Biochemist: The target is a group-specific protein from Bacillus.

Target sequence: MFNHSLFRDSKPLLQEIDRKMSIMESILLLHSTSGYVDTKEVYKVHQILLEMSNLLLILEQEPTMASLAKELNLQLQTIQEQYNKIIGIS

Starting binder sequence: SRGREDYFRFKQLIRRKRFAKASGEEEDPEEDEEAKEIYRRLRRKVLERVPDHPIVQRFLKSPGEPQEILLSILVELEDEDPEALAAVLRD

In silico complex, binder last:
Amino acid sequence: MFNHSLFRDSKPLLQEIDRKMSIMESILLLHSTSGYVDTKEVYKVHQILLEMSNLLLILEQEPTMASLAKELNLQLQTIQEQYNKIIGIS
Amino acid sequence: SRGREDYFRFKQLIRRKRFAKASGEEEDPEEDEEAKEIYRRLRRKVLERVPDHPIVQRFLKSPGEPQEILLSILVELEDEDPEALAAVLRD
Repeated sequence: MFNHSLFRDSKPLLQEIDRKMSIMESILLLHSTSGYVDTKEVYKVHQILLEMSNLLLILEQEPTMASLAKELNLQLQTIQEQYNKIIGIS
Repeated sequence: SRGREDYFRFKQLIRRKRFAKASGEEEDPEEDEEAKEIYRRLRRKVLERVPDHPIVQRFLKSPGEPQEILLSILVELEDEDPEALAAVLRD
């Protein structure tokens, strides 16, 4: 039984993507008001960004999700750029 | 600031609506109502504080869902004119 699992697998995948996006957006919100960066947080952010990139590659494999995965990859790039500005990496 | 928290939550709520649509699931009615309330507050601030901004004017002429249009305005302001976004979101 394979074909119906693809749509159900996409729901847990989308939920994990939402959770990680929310974490990144919360970090950006915090730093937009303080400007201070903890080195341990930089490592955690890097790990979340790597995990998100992998989740989006998996999402991209679903033909019905290709357009959504493209939009989410653009959002991830924007998040990376904003975080890089905060920590001083261009 | 309360305006920046509204912006963060609005992005989150719109993303969740997109995910529900992509999954063939119904939208959460409580989250739908919350998004409408945030939309009204943020739209009012945009139209009061930066009504003549070129980014705002371009998107107001665009067809589409009002909440998506507002999010697009805020996101483009953040990227292209962060001082204008700060003016919108200031308490």

All structures and binding effects here are computed predictions, not laboratory measurements.

What does R15K+A22T do to the starting binder, our reference?

Structural biologist: It is predicted to diminish binding sharply. In the reference, Arg15 on the binder's first helix forms salt bridges with target Asp18 and Glu25, hydrogen bonds to Ser22 and lies against Met21. Binder Ala22 rests on target Met65. The variant cannot be placed reliably on the target. Lysine keeps the charge but may not span those partners as arginine's broad guanidinium group does, though either mutation could be responsible.

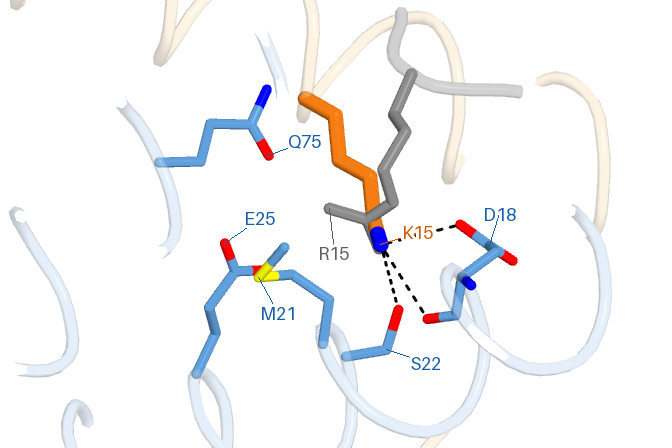
R15K, with the old side chain in gray, the new one in orange, and target Asp18, Met21, Ser22 and Glu25 in blue. In every panel, a dashed line is a polar contact in that particular model; the text goes by what most predictions agree on, which may be fewer bonds.

Biochemist: What about F8D+F19N, on the same helix?

Structural biologist: This pair is also predicted to diminish binding greatly. Binder Phe8 normally lies against target Glu25, Ser26 and Leu29, while binder Phe19 nestles among target Leu14, Ile17, Asp18, Leu68 and Leu72. With both rings replaced by small polar groups, no dependable complex emerges, plausibly because too much nonpolar contact is lost.

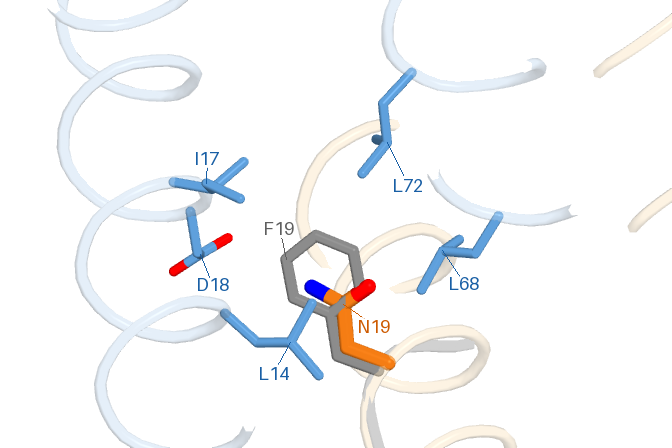
F19N from the paired variant, overlaid on the reference pose near target Leu14, Ile17, Asp18, Leu68 and Leu72.

Biochemist: And F19N alone?

Structural biologist: Even alone, it is predicted to diminish binding severely, leaving the binder's position uncertain. Asparagine probably cannot cover the mostly hydrophobic patch around target Leu14, Ile17, Leu68 and Leu72, and burying an amide without hydrogen-bond partners is costly. This isolates binder Phe19 but leaves the importance of Phe8 open.

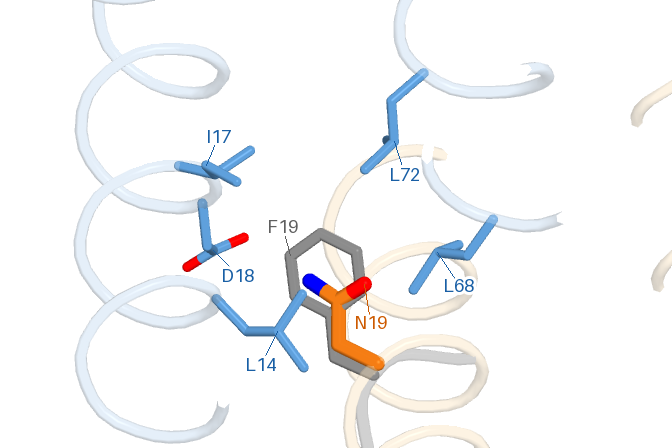
F19N overlaid on the reference pose, with target Leu14, Ile17, Asp18, Leu68 and Leu72.

Biochemist: How does E78D fare, on the binder's fourth helix?

Structural biologist: Binding is predicted to diminish markedly. Binder Glu78 hydrogen bonds to target Gln82, whereas the aspartate variant has no trustworthy placement. The charge is the same, so the likely problem is reach: aspartate is one methylene shorter.

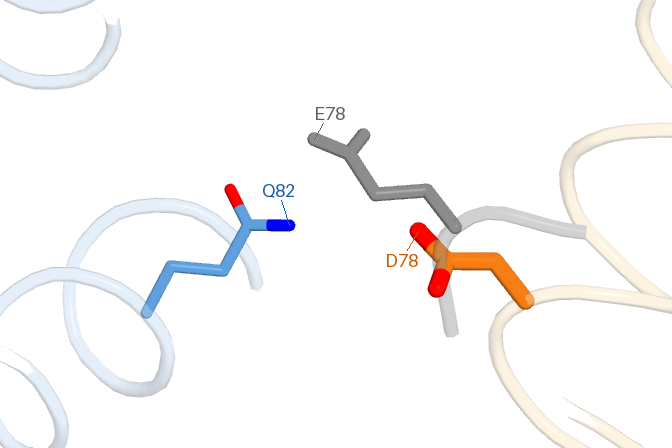
E78D beside target Gln82.

Biochemist: What happens with Q12G, back on the first helix?

Structural biologist: That mutation is predicted to diminish binding strongly. Binder Gln12 makes a hydrogen bond to target Ser22, and with glycine there the complex becomes uncertain. Glycine both removes the bonding group and tends to loosen helices, and either effect could matter.

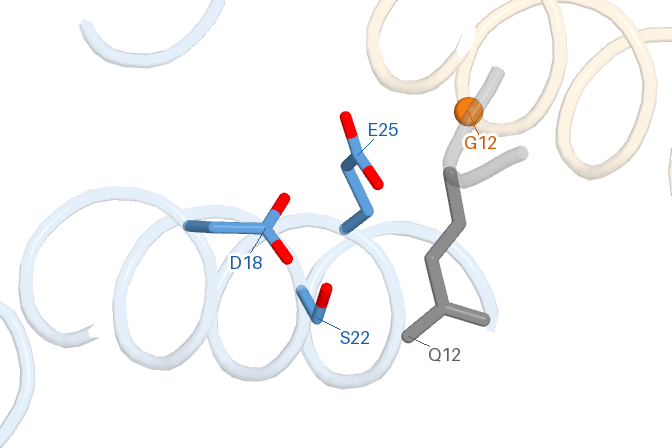
Q12G with target Asp18, Ser22 and Glu25.

Biochemist: And P29E, in the binder's second helix?

Structural biologist: It is predicted to diminish binding by a wide margin. Binder Pro29 has no consistent contact with the target, and the variant yields no reliable arrangement, so the contacts do not explain this result. An effect on the binder's own shape is possible.

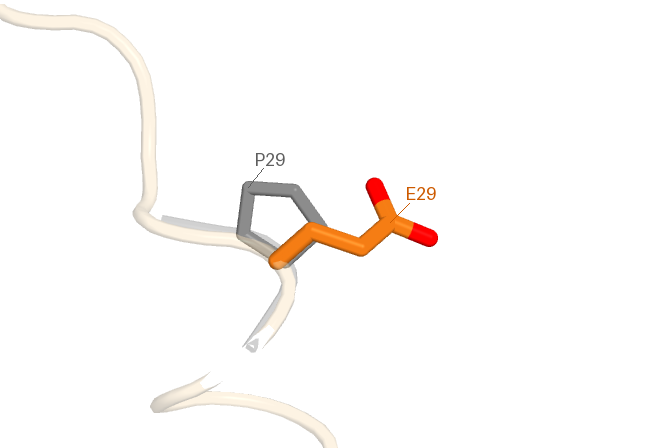
P29E overlaid on the reference pose, with no target residue near enough to draw.

Biochemist: What does A22I do?

Structural biologist: This step is predicted to diminish binding substantially. Binder Ala22, late in the first helix, sits against target Met65, while isoleucine meets target Leu14 instead. Both surfaces are hydrophobic, so the difficulty may be shape, with a bulky, beta-branched side chain fitting poorly where a methyl group sits comfortably.

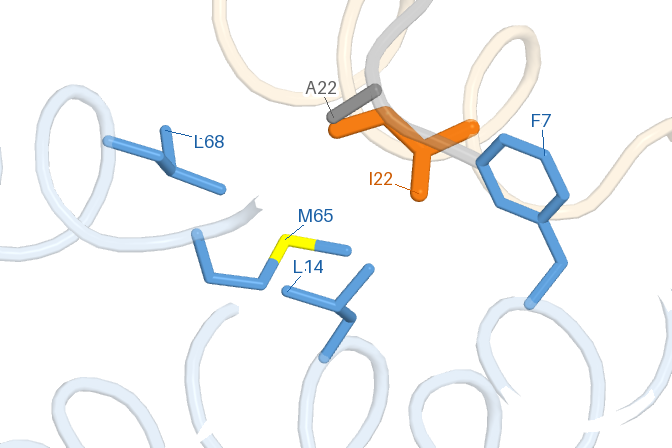
A22I among target Phe7, Leu14, Met65 and Leu68.

Biochemist: How about F19T+E25D?

Structural biologist: Together they are predicted to diminish binding heavily. Threonine replaces the binder's ring in the leucine-rich patch. Aspartate shortens binder Glu25, a loop residue that lies against target Lys11 and forms a salt bridge with it. The new contacts cannot be assigned with confidence. Given F19N, losing the ring could be enough, and the effect of E25D itself remains unknown.

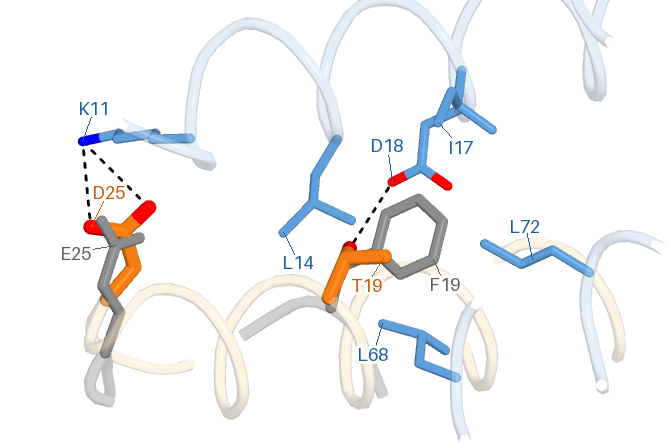
F19T+E25D with target Lys11, Leu14, Ile17, Asp18, Leu68 and Leu72.

Biochemist: What comes of E78M+D79N?

Structural biologist: The pair is predicted to boost binding, and this variant becomes the reference. Binder position 78 gives up its hydrogen bond to target Gln82, and the methionine settles against target Leu28, Leu29 and Ser32. Binder Asp79 has no steady partner, but Asn79 hydrogen bonds to target Gln82 and makes a backbone hydrogen bond with Lys85.

The pose shifts too. Binder Tyr7 now meets target Leu29, binder Lys11 meets target Glu25, and binder Phe8 trades target Glu25 and Leu29 for Ser22. The fourth helix may benefit from adding nonpolar contact while still holding Gln82, but neither mutation can be credited separately.

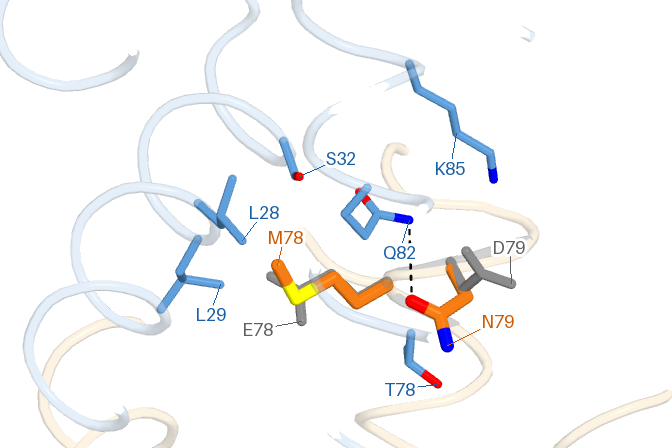
E78M+D79N, with the old binder overlaid on the new pose, near target Leu28, Leu29, Ser32, Gln82 and Lys85.

Biochemist: From that reference, what does R15V+N79Q do?

Structural biologist: It is predicted to diminish binding drastically, and no convincing complex remains. Valine cannot reproduce the salt bridges from binder Arg15 to target Asp18 and Glu25, or its hydrogen bond to Ser22. Glutamine keeps the amide of binder Asn79 but extends it, perhaps misaligning it with target Gln82. The two effects cannot be separated here.

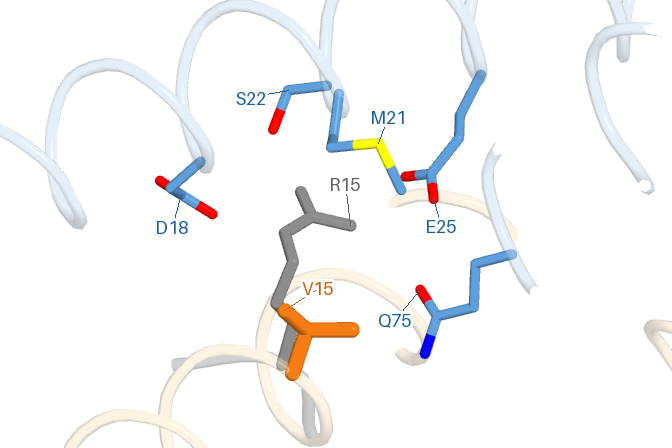
R15V overlaid on the reference pose, with target Asp18, Met21, Ser22 and Glu25.

Biochemist: And M78Q?

Structural biologist: This is predicted to boost binding greatly, so Gln78 joins Asn79 in the reference. Where methionine leans on target Leu28, Leu29 and Ser32, glutamine hydrogen bonds to Ser32 and fits against both Ser32 and Gln82. A long, neutral, polar side chain seems to suit these polar neighbors, a reading consistent with the shorter, charged aspartate faring badly.

Elsewhere, binder Phe8 regains target Glu25 and binder Ala22 meets target Leu68. Some contacts lapse, including a salt bridge between binder Lys11 and target Glu25.

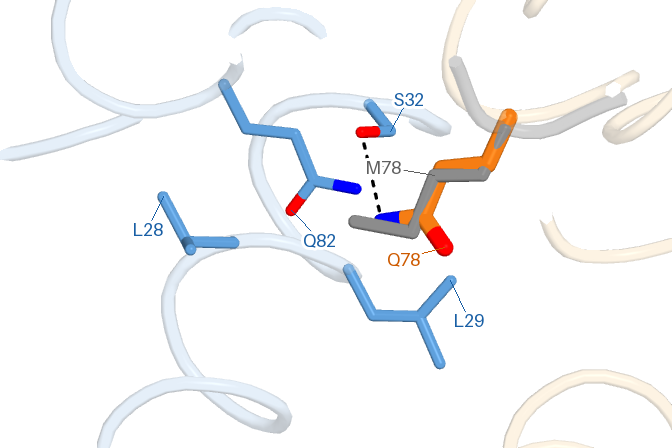
M78Q with target Leu28, Leu29, Ser32 and Gln82.

Biochemist: What is the effect of R15Y?

Structural biologist: Tyrosine there is predicted to diminish binding steeply. Binder Arg15 links target Asp18, Met21, Ser22 and Glu25, and without it the binder has no well-defined placement. This time the position is changed alone. Together with the lysine and valine variants, it suggests that this acidic site favors arginine's combination of charge, reach and hydrogen-bond geometry.

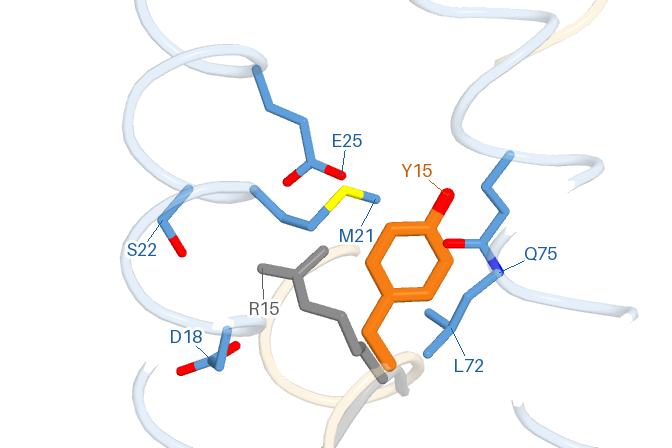
R15Y overlaid on the reference pose, near target Asp18, Met21, Ser22, Glu25, Leu72 and Gln75.

Biochemist: What about R18F, a turn farther along that helix?

Structural biologist: Predicted binding is essentially unchanged, and the reference keeps Arg18. Its salt bridge to target Glu71 gives way to a phenylalanine that only grazes target Leu68, and binder Phe19 loses touch with target Ile17. That salt bridge appears to contribute little, as often happens when water competes for the charges.

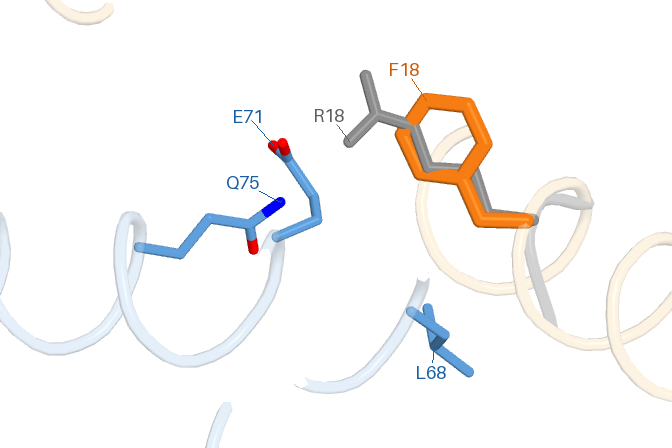
R18F near target Leu68, Glu71 and Gln75.

Biochemist: How does F19I+A22G compare with the reference?

Structural biologist: Binding is predicted to diminish a great deal. Binder Ile19 retains only target Leu14 from the patch that phenylalanine covers. Binder Ala22 rests on target Leu68, whereas glycine merely brushes Thr64, Met65 and Leu68. Binder Arg4 and Arg15 pick up contacts, but binder Tyr7 loses target Leu29 and binder Gln78 loses target Ser32. Hydrophobicity alone may be insufficient at position 19, although the glycine could share the blame.

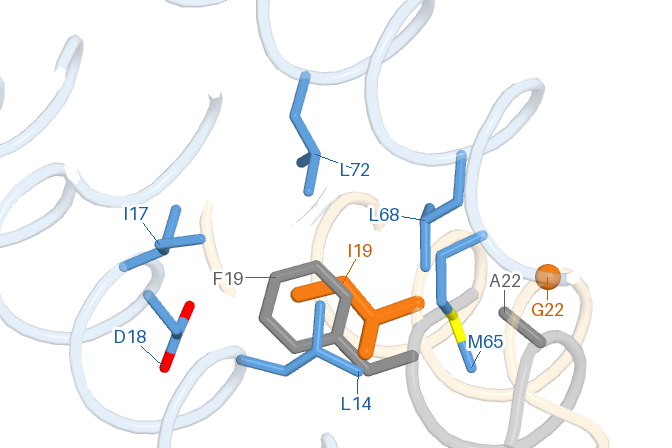
F19I+A22G with target Leu14, Ile17, Asp18, Met65, Leu68 and Leu72.

Biochemist: And R16L?

Structural biologist: It leaves predicted binding about level, so Arg16 stays. On the binder's first helix, leucine still lies against target Asp18 but cannot form arginine's salt bridge. Meanwhile binder Gln12 gains a hydrogen bond to that aspartate, and binder Arg4 reaches target Thr33. These gains may compensate, or the bridge may simply matter little.

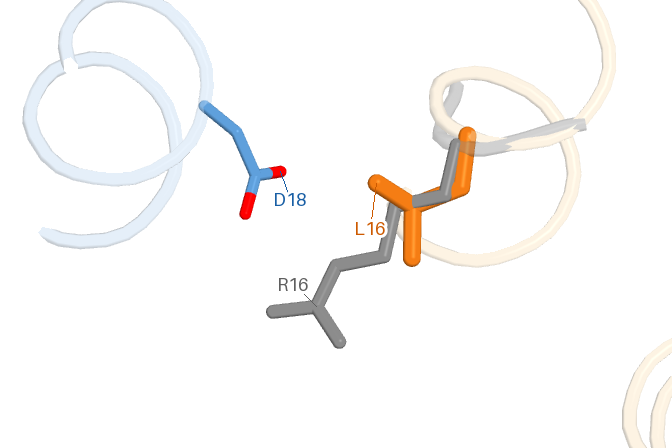
R16L beside target Asp18.

Biochemist: What does S23L do?

Structural biologist: It is predicted to boost binding and is carried into the reference. Near the end of the first helix, binder Ser23 only skims target Leu14 and Met65. Leucine fits against target Ser10, Lys11 and Leu14, probably covering nonpolar surface that serine is too small to reach. Binder Glu25 also settles back against target Lys11, while binder Ala22 loses target Leu68.

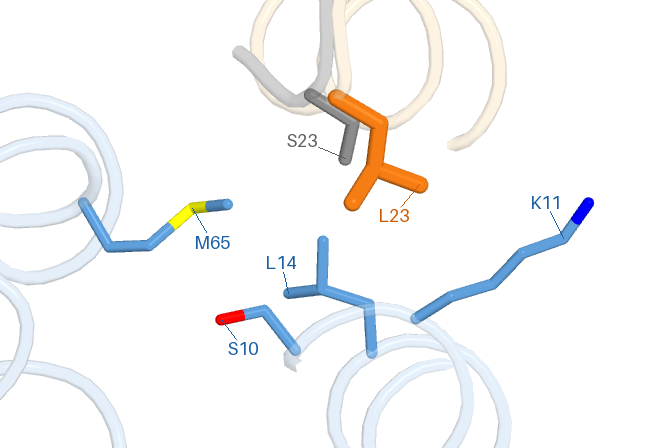
S23L with target Ser10, Lys11, Leu14 and Met65.

Biochemist: Which design comes out best overall?

Structural biologist: The one carrying S23L+E78Q+D79N, a combination predicted to boost binding greatly over the start, with a confidently modelled interface.

Its sequence: SRGREDYFRFKQLIRRKRFAKALGEEEDPEEDEEAKEIYRRLRRKVLERVPDHPIVQRFLKSPGEPQEILLSILVELQNEDPEALAAVLRD

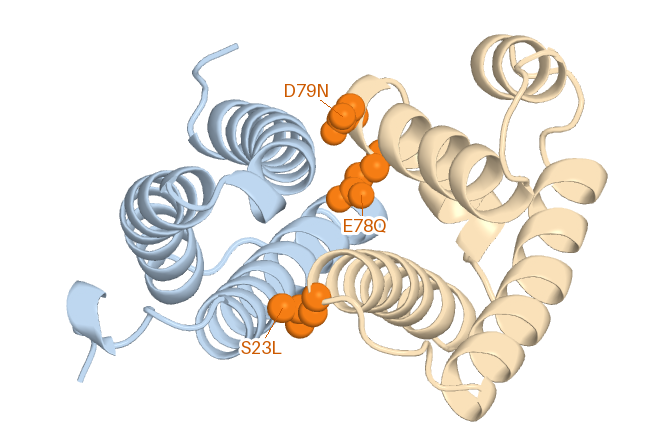
The whole final complex, with the target in pale blue, the binder in pale orange and the side chains changed by S23L+E78Q+D79N as orange spheres.

Biochemist: So what does this target want from a binder?

Structural biologist: The predictions favor a first helix anchored by Phe19, whose broad ring covers the target's leucine-rich patch, and Arg15, which bridges target Asp18 and Glu25. Around them, they favor Gln12 for a hydrogen bond to target Ser22, a compact alanine at binder position 22, and a hydrophobic leucine at 23 reaching target Ser10, Lys11 and Leu14. On the fourth helix, they favor the neutral amides Gln78 and Asn79, facing target Ser32, Gln82 and Lys85.

Binder Phe8 and Glu25 also sit in the interface, though neither is changed alone. Binder Arg16 and Arg18 each tolerate a hydrophobic replacement, so a salt bridge is not automatically an anchor. The predictions argue against replacing binder Arg15, shrinking Phe19 or making it polar, and introducing glycine at 12, isoleucine at 22 or aspartate at 78. They also disfavor exchanging binder Pro29 for glutamate, even though that proline lies away from the target.